The starting design was a 118-residue nanobody set against a largely helical face of an Hpt domain-containing protein from Achromobacter. Every structure and binding outcome here was computed, and nothing was measured.

Target sequence: LGRTLSELTGIAWESPAATGSAEDLKDGQAILDALRQTFLQSCKASLETLRHAQAQGDTAQLLAELHSLGGALNVFRVHDVARDCSELDQAVRQTGIAANAAAIDRLCDALRQMEQHLPPGT

Starting nanobody: EVQLVESGGGLVQPGGSLRLSCAASDYIEGFAYLGWYRQAPGKGREFVAAILFNGPPDYADSVKGRFTISRDNSKNTVYLQMNSLRAEDTAVYYCAAVRLGDRPRLYWGQGTQVTVSS

Predicted structure:
């Protein structure tokens, strides 16, 4: 693994700031657990979509996924990878998928690293 | 500080429909979690429905097929469409949201009363 999800996102995956009740703390923790799992599953799905679009030469699908992925990464505070998505979007628009294969591979590697924090059975 | 204001509650007959709205004081695109909970008198707060960013909507088993959660980012509003209402749906309905940051913040609305009665 090498890095925790907290280190990768910069988010403390604990209960959110409580409004003062035990019920709020329990509901907050359940919400954070669901968010963690959804984010990691989204990284896995994006990896699959990017690879499929790359293999098919489907520029429209690849650009749409970069846009969607960049938004999700910013919401989960993975800003450096989100910036990589934006830069790759611009590069692919200018020179196409094949000319940018190395950058696509690097992005997919970053997603694979985040995916490795998913619990078994995803 | 984000404020959430629910509206759309009221009195409705069994089998009827109602649409709840939750207006946010800030852009909802930045929220990682938007959801609805409910609390009937003398009971604990119960999950109803949620939209997690990039995930499909999630529902409590008791409301699946009858309730639909949705969002309209242009209006900063989350909706709960409630169909085929039953007496058991009577409760105060609360909107909930999480904004991620250095420390995640959980926001609750003040609630809107839904009463299902003949």
């Amino acid at each position: 693994l090498g890095r925790t999800l907290s280190e990768l996102t910069g988010i403390a995956w604990e209960s959110p700031a409580a409004t003062g009740s035990a019920e709020d703390l329990k509901d907050g923790q359940a919400i954070l657990d669901a968010l963690r799992q959804t984010f990691l599953q989204s990284c896995k799905a994006s990896l699959e979509t990017l690879r499929h679009a790359q293999a098919q030469g489907d520029t429209a699908q690849l650009l749409a996924e970069l846009h969607s992925l960049g938004g999700a990464l910013n919401v989960f505070r993975v800003h450096d990878v989100a910036r990589d998505c934006s830069e790759l979007d611009q590069a692919v628009r200018q020179t196409g998928i094949a000319a940018n294969a190395a950058a696509i591979d690097r992005l997919c590697d970053a997603l694979r690293q985040m995916e490795q924090h998913l619990p078994p059975g995803t | 500080e984000v404020q959430l204001v629910e509206s759309g509650g009221g009195l409705v007959q069994p089998g009827g429909s109602l649409r709840l709205s939750c207006a946010a004081s800030d852009y909802i695109e930045g929220f990682a979690y938007l959801g609805w909970y409910r609390q009937a008198p003398g009971k604990g707060r119960e999950f109803v429905a949620a939209i997690l960013f990039n995930g499909p909507p999630d529902y409590a088993d008791s409301v699946k097929g009858r309730f639909t959660i949705s969002r309209d980012n242009s209006k900063n509003t989350v909706y709960l469409q409630m169909n085929s209402l039953r007496a058991e749906d009577t409760a105060v309905y609360y909107c909930a949201a999480v904004r991620l940051g250095d420390r995640p913040r959980l926001y609750w609305g003040q609630g809107t009363q839904v009463t299902v009665s003949s």

Numbering runs sequentially along each chain, without an antibody scheme. The nanobody's three binding loops, the CDRs, covered a hydrophobic strip running from target Ile31 and Leu35 to Val75 and Phe76, with CDR3 also reaching the target loop around Ile11. In the binder's framework, Arg45 formed salt bridges with target Asp24 and Asp27. Each candidate was made by mutating the incumbent, the best nanobody so far.

Candidate 1 carried L100E and D102S in CDR3. Leu100 had rested on target Ile11, Val75 and Phe76, and Asp102 had formed a salt bridge with target Arg77. Predicted affinity fell, and no reliable pose emerged. Putting a charge against nonpolar side chains was a plausible cost, as was removing the salt bridge.

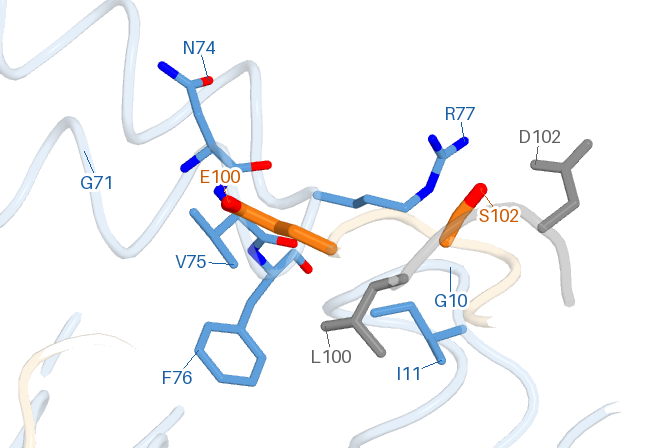
L100E and D102S are overlaid on the earlier pose, with old side chains gray, new ones orange, and target residues including Ile11, Phe76 and Arg77 blue. In every panel, a dashed line is a polar contact in that particular model; some don't hold up in repeat predictions, and the text doesn't count them.

Candidate 2 combined L52D, F53H, L100I and D102E. In CDR2, Leu52 had touched target Ala34 and Leu35, and Phe53 had met target Ala72, Val75 and Phe76; the CDR3 pair sat as before. It ranked worse and could not be placed with confidence. Making CDR2 more polar probably weakened its hydrophobic packing, though no mutation was isolated.

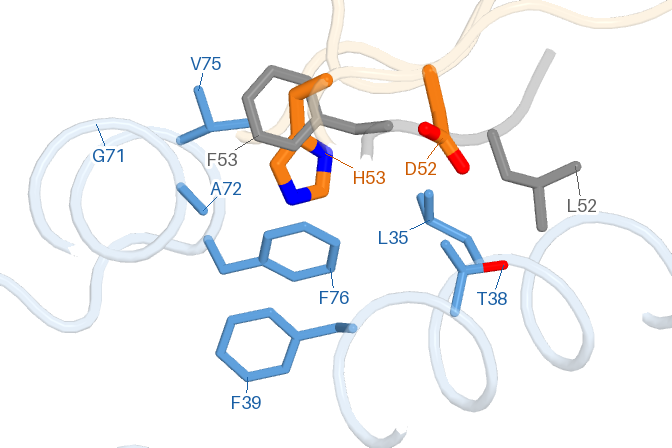
F53H and L52D are shown with target Leu35, Ala72, Val75 and Phe76.

Candidate 3 paired A32D in CDR1 with L100W. Ala32 had lain against target Leu35, and Leu100 against target Ile11, Val75 and Phe76. This was expected to be a weaker binder. With no dependable pose, a buried carboxylate and an oversized ring remained only possible explanations.

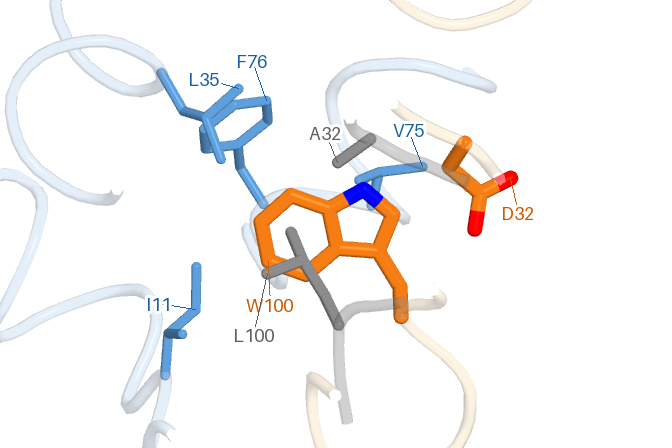
L100W and A32D appear beside target Ile11, Leu35, Val75 and Phe76.

Candidate 4 introduced Y33N and F53Y. Tyr33 in CDR1 had covered target Ile31 and Leu35, while Phe53 had occupied the patch around target Phe76. The result was a predicted loss, with the binding mode unresolved. Asparagine may have offered too little nonpolar surface, or the added hydroxyl may have suited its greasy surroundings poorly.

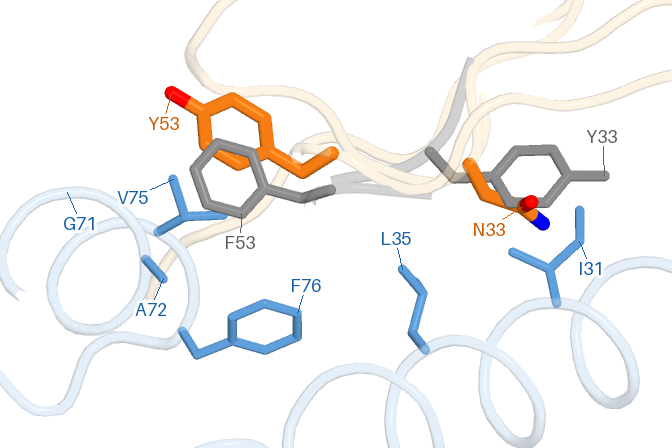
F53Y and Y33N are laid onto the earlier pose near target Ile31, Leu35 and Phe76.

Candidate 5 brought A32L, L52A, G101Q and R103Y. Ala32 and Leu52 had both contacted target Leu35; in CDR3, Gly101 had only grazed target Ile11 and Arg77, and Arg103 target Ala17. It ranked worse, without a settled pose. Crowding at position 32 or lost packing at 52 could have contributed.

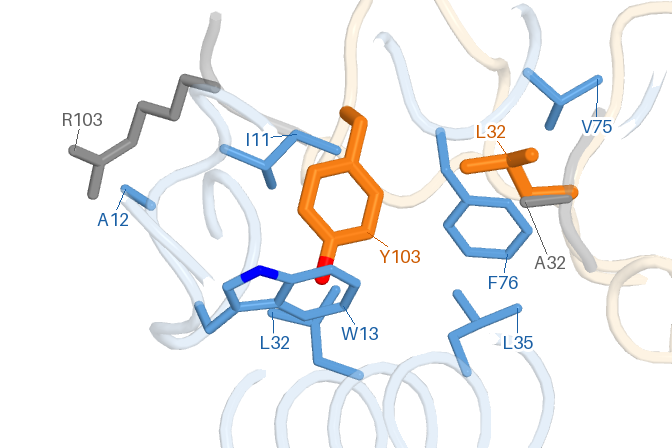
R103Y and A32L are superposed on the earlier pose with target Ile11, Trp13, Leu35 and Phe76.

Candidate 6 carried E29S in CDR1 and P104A in CDR3. Glu29 had brushed target Val75, and Pro104 had leaned on target Ile11 and Leu32. Predicted affinity rose, and this became the incumbent. Ser29 made no lasting contact, but Ala104 lay against target Trp13 and formed backbone-to-backbone hydrogen bonds with target Ala12 and Glu14. Alanine has the backbone NH that proline lacks, which likely allowed this pairing, although its share of the gain was not isolated.

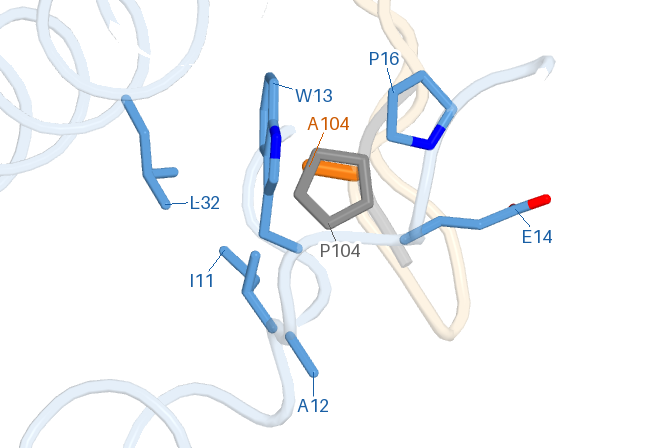
P104A is shown with target Ile11, Ala12, Trp13, Glu14 and Leu32.

Candidate 7 introduced N54Q, L100I and R105V. Asn54 in CDR2 had scarcely reached target Ser68. Leu100 had by now touched target Ile11 and Phe76, with a backbone hydrogen bond to Arg77, and Arg105 had formed a salt bridge with target Glu14. The candidate ranked better, and all three mutations were kept. Gln54 hydrogen-bonded to target Ser42 and Ser68, Ile100 retained leucine's contacts and added packing against target Arg77, and Val105 made only glancing contact. Longer reach at 54 or a better fit at 100 may have outweighed the lost salt bridge.

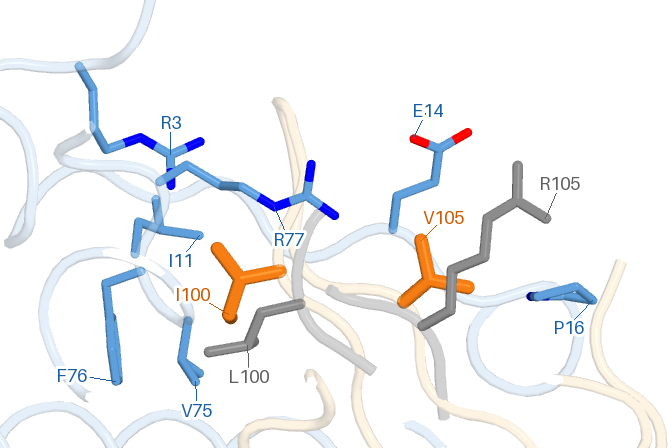
L100I and R105V appear with target Ile11, Glu14, Phe76 and Arg77.

Candidate 8 combined A32L, G101P and R103P. Ala32 had touched target Leu35 and Phe76, Gly101 had made a backbone hydrogen bond to target Arg3, and Arg103 had rested on target Ala12 and Glu14. A predicted loss followed. Leu32 reached target Val75, Pro101 bonded to target Arg77 instead, and Pro103 had no stable partner. Binder Ile100 lost its packing against target Phe76 and its bond to Arg77, suggesting that the prolines or the larger leucine had displaced it.

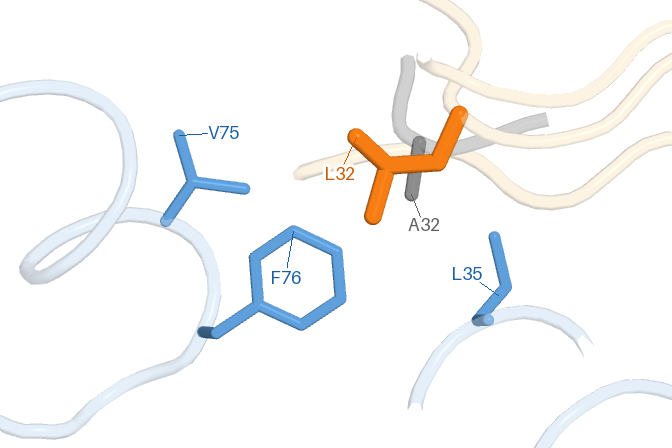
A32L is drawn beside target Leu35, Val75 and Phe76.

Candidate 9 made the hydrophobic exchanges F53I, V98L and L106F. Phe53 had nestled among target Leu35, Thr38, Phe39, Ala72 and Phe76. In CDR3, Val98 had touched target Trp13 and Leu35, and Leu106 target Trp13, Ser15 and Ile31. Predicted affinity fell sharply, and no credible pose remained. Shape apparently mattered as well as hydrophobicity: isoleucine may have underfilled the ring's site, while the larger CDR3 residues may have crowded theirs.

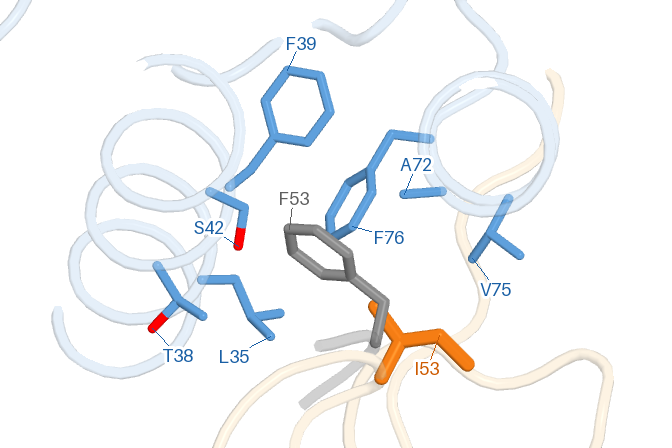
F53I is shown among target Leu35, Thr38, Phe39, Ala72 and Phe76.

Candidate 10 carried L52F, Q54N, P56K and R103G. Leu52 had lain on target Ala34, Leu35 and Thr38, and Gln54 had bonded to target Ser42 and Ser68. Pro56 in CDR2 had lacked a steady contact, and Arg103 had touched target Ala12 and Glu14. Expected to be a stronger binder, it became the incumbent. Phe52 kept the same partners, Asn54 and Gly103 made faint contact, and Lys56 found no regular partner. Binder Phe53 gained target Ser42, and framework Tyr37 gained target Asp27. The broader ring at 52 perhaps covered the helix better, but the contacts did not clearly explain the gain.

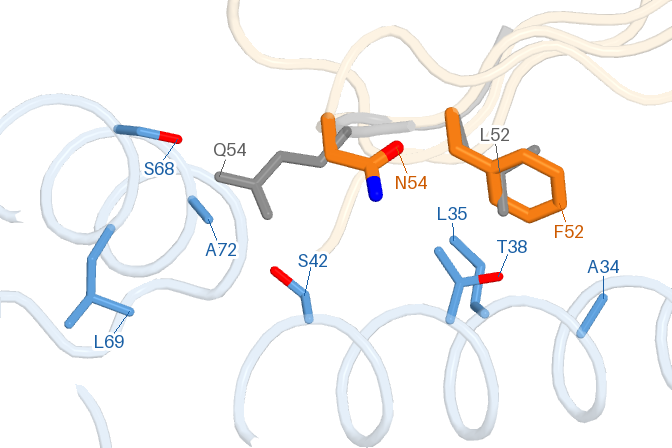
L52F and Q54N appear with target Ala34, Leu35, Thr38, Ser42 and Ser68.

Candidate 11 changed CDR1 through G30N and Y33S. Gly30 had skimmed target Val75, and Tyr33 had covered target Ile31 and Leu35. It ranked far worse. Asn30 remained peripheral, Ser33 hardly reached target Leu35, and the pose shifted, taking binder Tyr37 off target Asp27 and Ile31. Losing the ring at 33 seemed the likelier cause, since it may have helped seat the nearby framework.

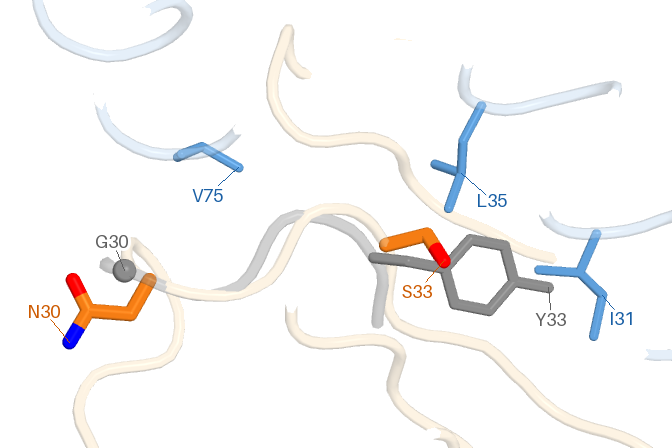
Y33S and G30N are drawn with target Ile31, Leu35 and Val75.

Candidate 12 brought G30S, G101D, A104P and V105T. Gly30 had grazed target Val75, Gly101 had bonded to target Arg3, Ala104 had paired with the target loop's backbone, and Val105 had touched target Glu14. Predicted affinity was about unchanged, so the incumbent stayed. Ser30 and Thr105 made little contact. Pro104 traded the backbone pairing for packing against target Leu32, while Asp101 formed a salt bridge with target Arg77. These new contacts may have offset the lost hydrogen bonds.

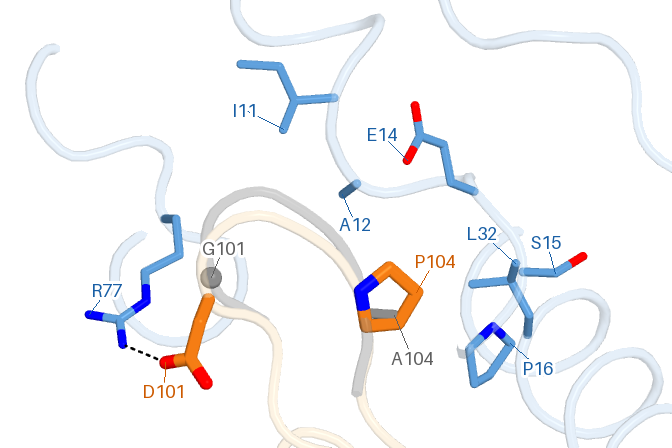
A104P and G101D are shown with target Ala12, Glu14, Leu32 and Arg77.

Candidate 13 paired Y33E with A104I. Tyr33 had rested on target Ile31 and Leu35, and Ala104 had engaged target Ala12, Trp13 and Glu14. The predicted loss was large. Both new residues made only marginal contact, the backbone pairing vanished, and binder Val98 left target Trp13. Glutamate probably suited the nonpolar helix face poorly, and branched isoleucine may not have fitted beside the loop.

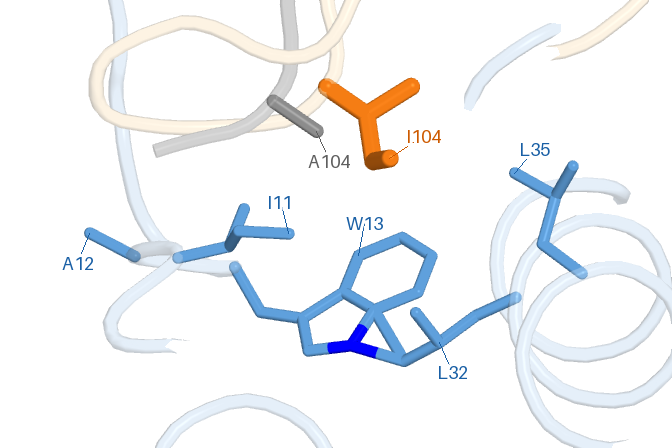
A104I appears among target Ile11, Ala12, Trp13, Leu32 and Leu35.

Candidate 14 introduced Y33W and N54F. Tyr33 had sat on target Ile31 and Leu35, while Asn54 had lightly touched target Thr38 and Ser42. This was expected to be a much weaker binder. Trp33 kept tyrosine's partners, and Phe54 settled against target Phe39, Ser42 and Ala72, but binder Phe53 lost target Thr38 and Ser42. The adjacent rings may have competed for space, though the contacts hardly explained so large a drop.

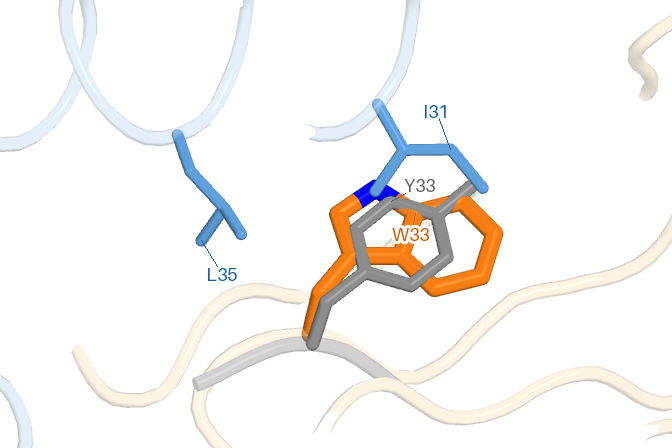
Y33W is shown beside target Ile31 and Leu35.

Candidate 15 carried G101S and A104L. Gly101 had made its backbone bond to target Arg3, and Ala104 its bonds to target Ala12 and Glu14. The pair ranked worse. Ser101 merely brushed target Arg77, and Leu104 packed against target Ile11, Trp13 and Leu32 without the backbone pairing. The extra nonpolar contact apparently failed to repay the hydrogen bonds lost along CDR3.

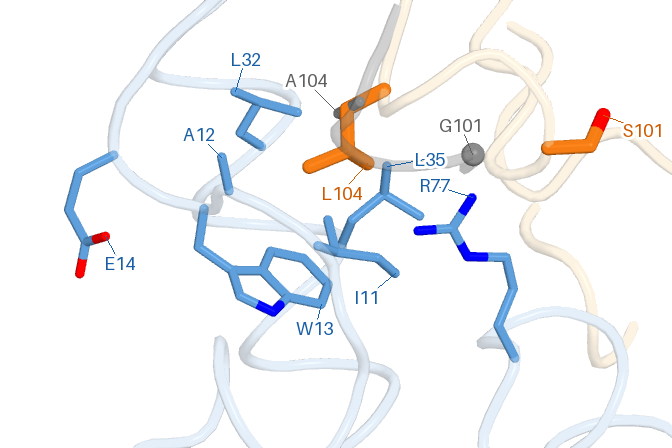
A104L and G101S are drawn with target Ile11, Trp13, Leu32 and Arg77.

Candidate 16 combined Y33L, F53Y and N54F. Tyr33 had spanned target Ile31 and Leu35, and Phe53 had filled the site around target Phe39 and Phe76, with Asn54 at its rim. Predicted affinity fell steeply. Leu33 retained only target Leu35, Tyr53 moved to target Gly71, Ala72 and Val75, and Phe54 met target Ser42 and Ala72. The hydroxyl or the bulky neighbour plausibly pushed the ring at 53 from its site.

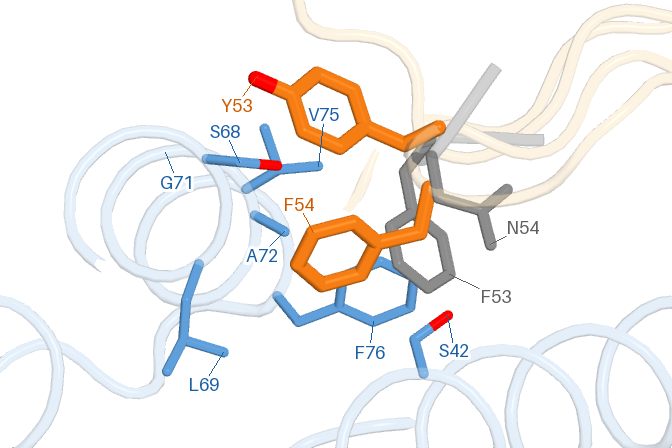
F53Y and N54F appear with target Ser42, Gly71, Ala72 and Val75.

Candidate 17 brought S29Y, F52R, N54H and A104I. Ser29 had grazed target Val75, and Asn54 target Thr38 and Ser42. Phe52 had covered target Ala34, Leu35 and Thr38, and Ala104 had paired with the target loop. It ranked far worse and yielded no trustworthy pose. A charge on the helix face and bulk at 104 were both reasonable suspects.

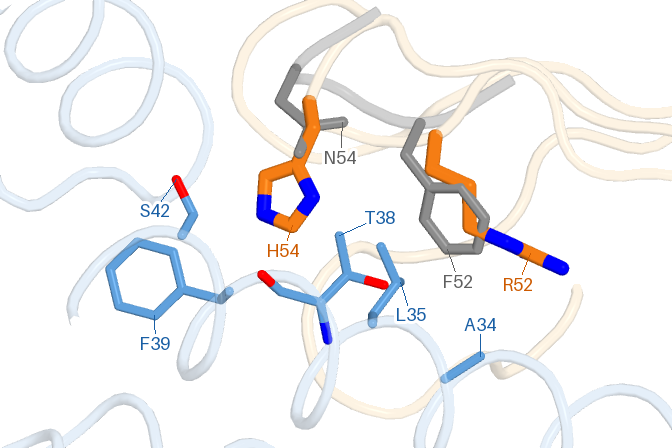
F52R and N54H are overlaid on the earlier pose near target Ala34, Leu35, Thr38 and Ser42.

The best design overall was candidate 10, which differed from the start by E29S, L52F, P56K, L100I, R103G, P104A and R105V. It ranked far better than the starting nanobody, and its interface was predicted with moderate confidence.

Final nanobody: EVQLVESGGGLVQPGGSLRLSCAASDYISGFAYLGWYRQAPGKGREFVAAIFFNGKPDYADSVKGRFTISRDNSKNTVYLQMNSLRAEDTAVYYCAAVRIGDGAVLYWGQGTQVTVSS

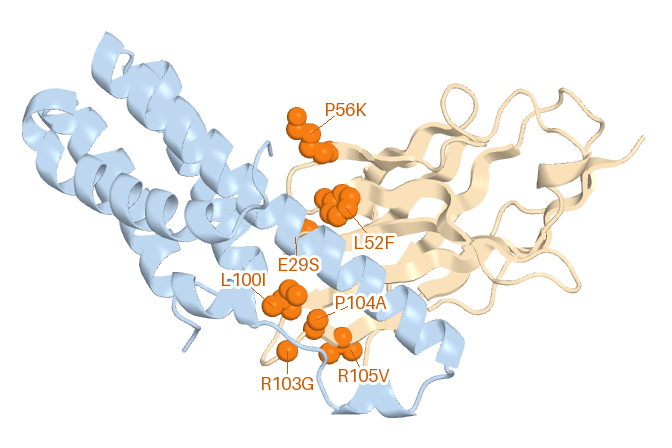
The final complex is shown with the target pale blue, the binder pale orange, and side chains that differ from the start as orange spheres.

For this target, the predictions favored closely fitted hydrophobic side chains around target Leu35. The best design had small Ala32, Tyr33 over target Ile31, Phe52 along the helix, and Phe53 among target Phe39, Ala72 and Phe76. In CDR3, Val98 and Leu106 met target Trp13, and Ile100 spanned target Ile11 and Phe76. Polar contacts lined the edges, where framework Arg45 and Trp108, never mutated, engaged the acidic patch around target Asp24, and Gly101 and Ala104 made backbone hydrogen bonds with the target's N-terminal stretch. Proline at 104 matched this only in a combination that included Asp101 facing target Arg77.

Because mutations always came in groups, the cautions for single positions are inferences. The predictions disfavored candidates that put charge at binder positions 32, 33, 52 or 100, replaced Tyr33 or Phe53 even with another aromatic, enlarged Ala32, added a ring at 54, or placed leucine or isoleucine at 104. They favored preserving the aromatic core and the backbone pairing over adding bulk for extra contact.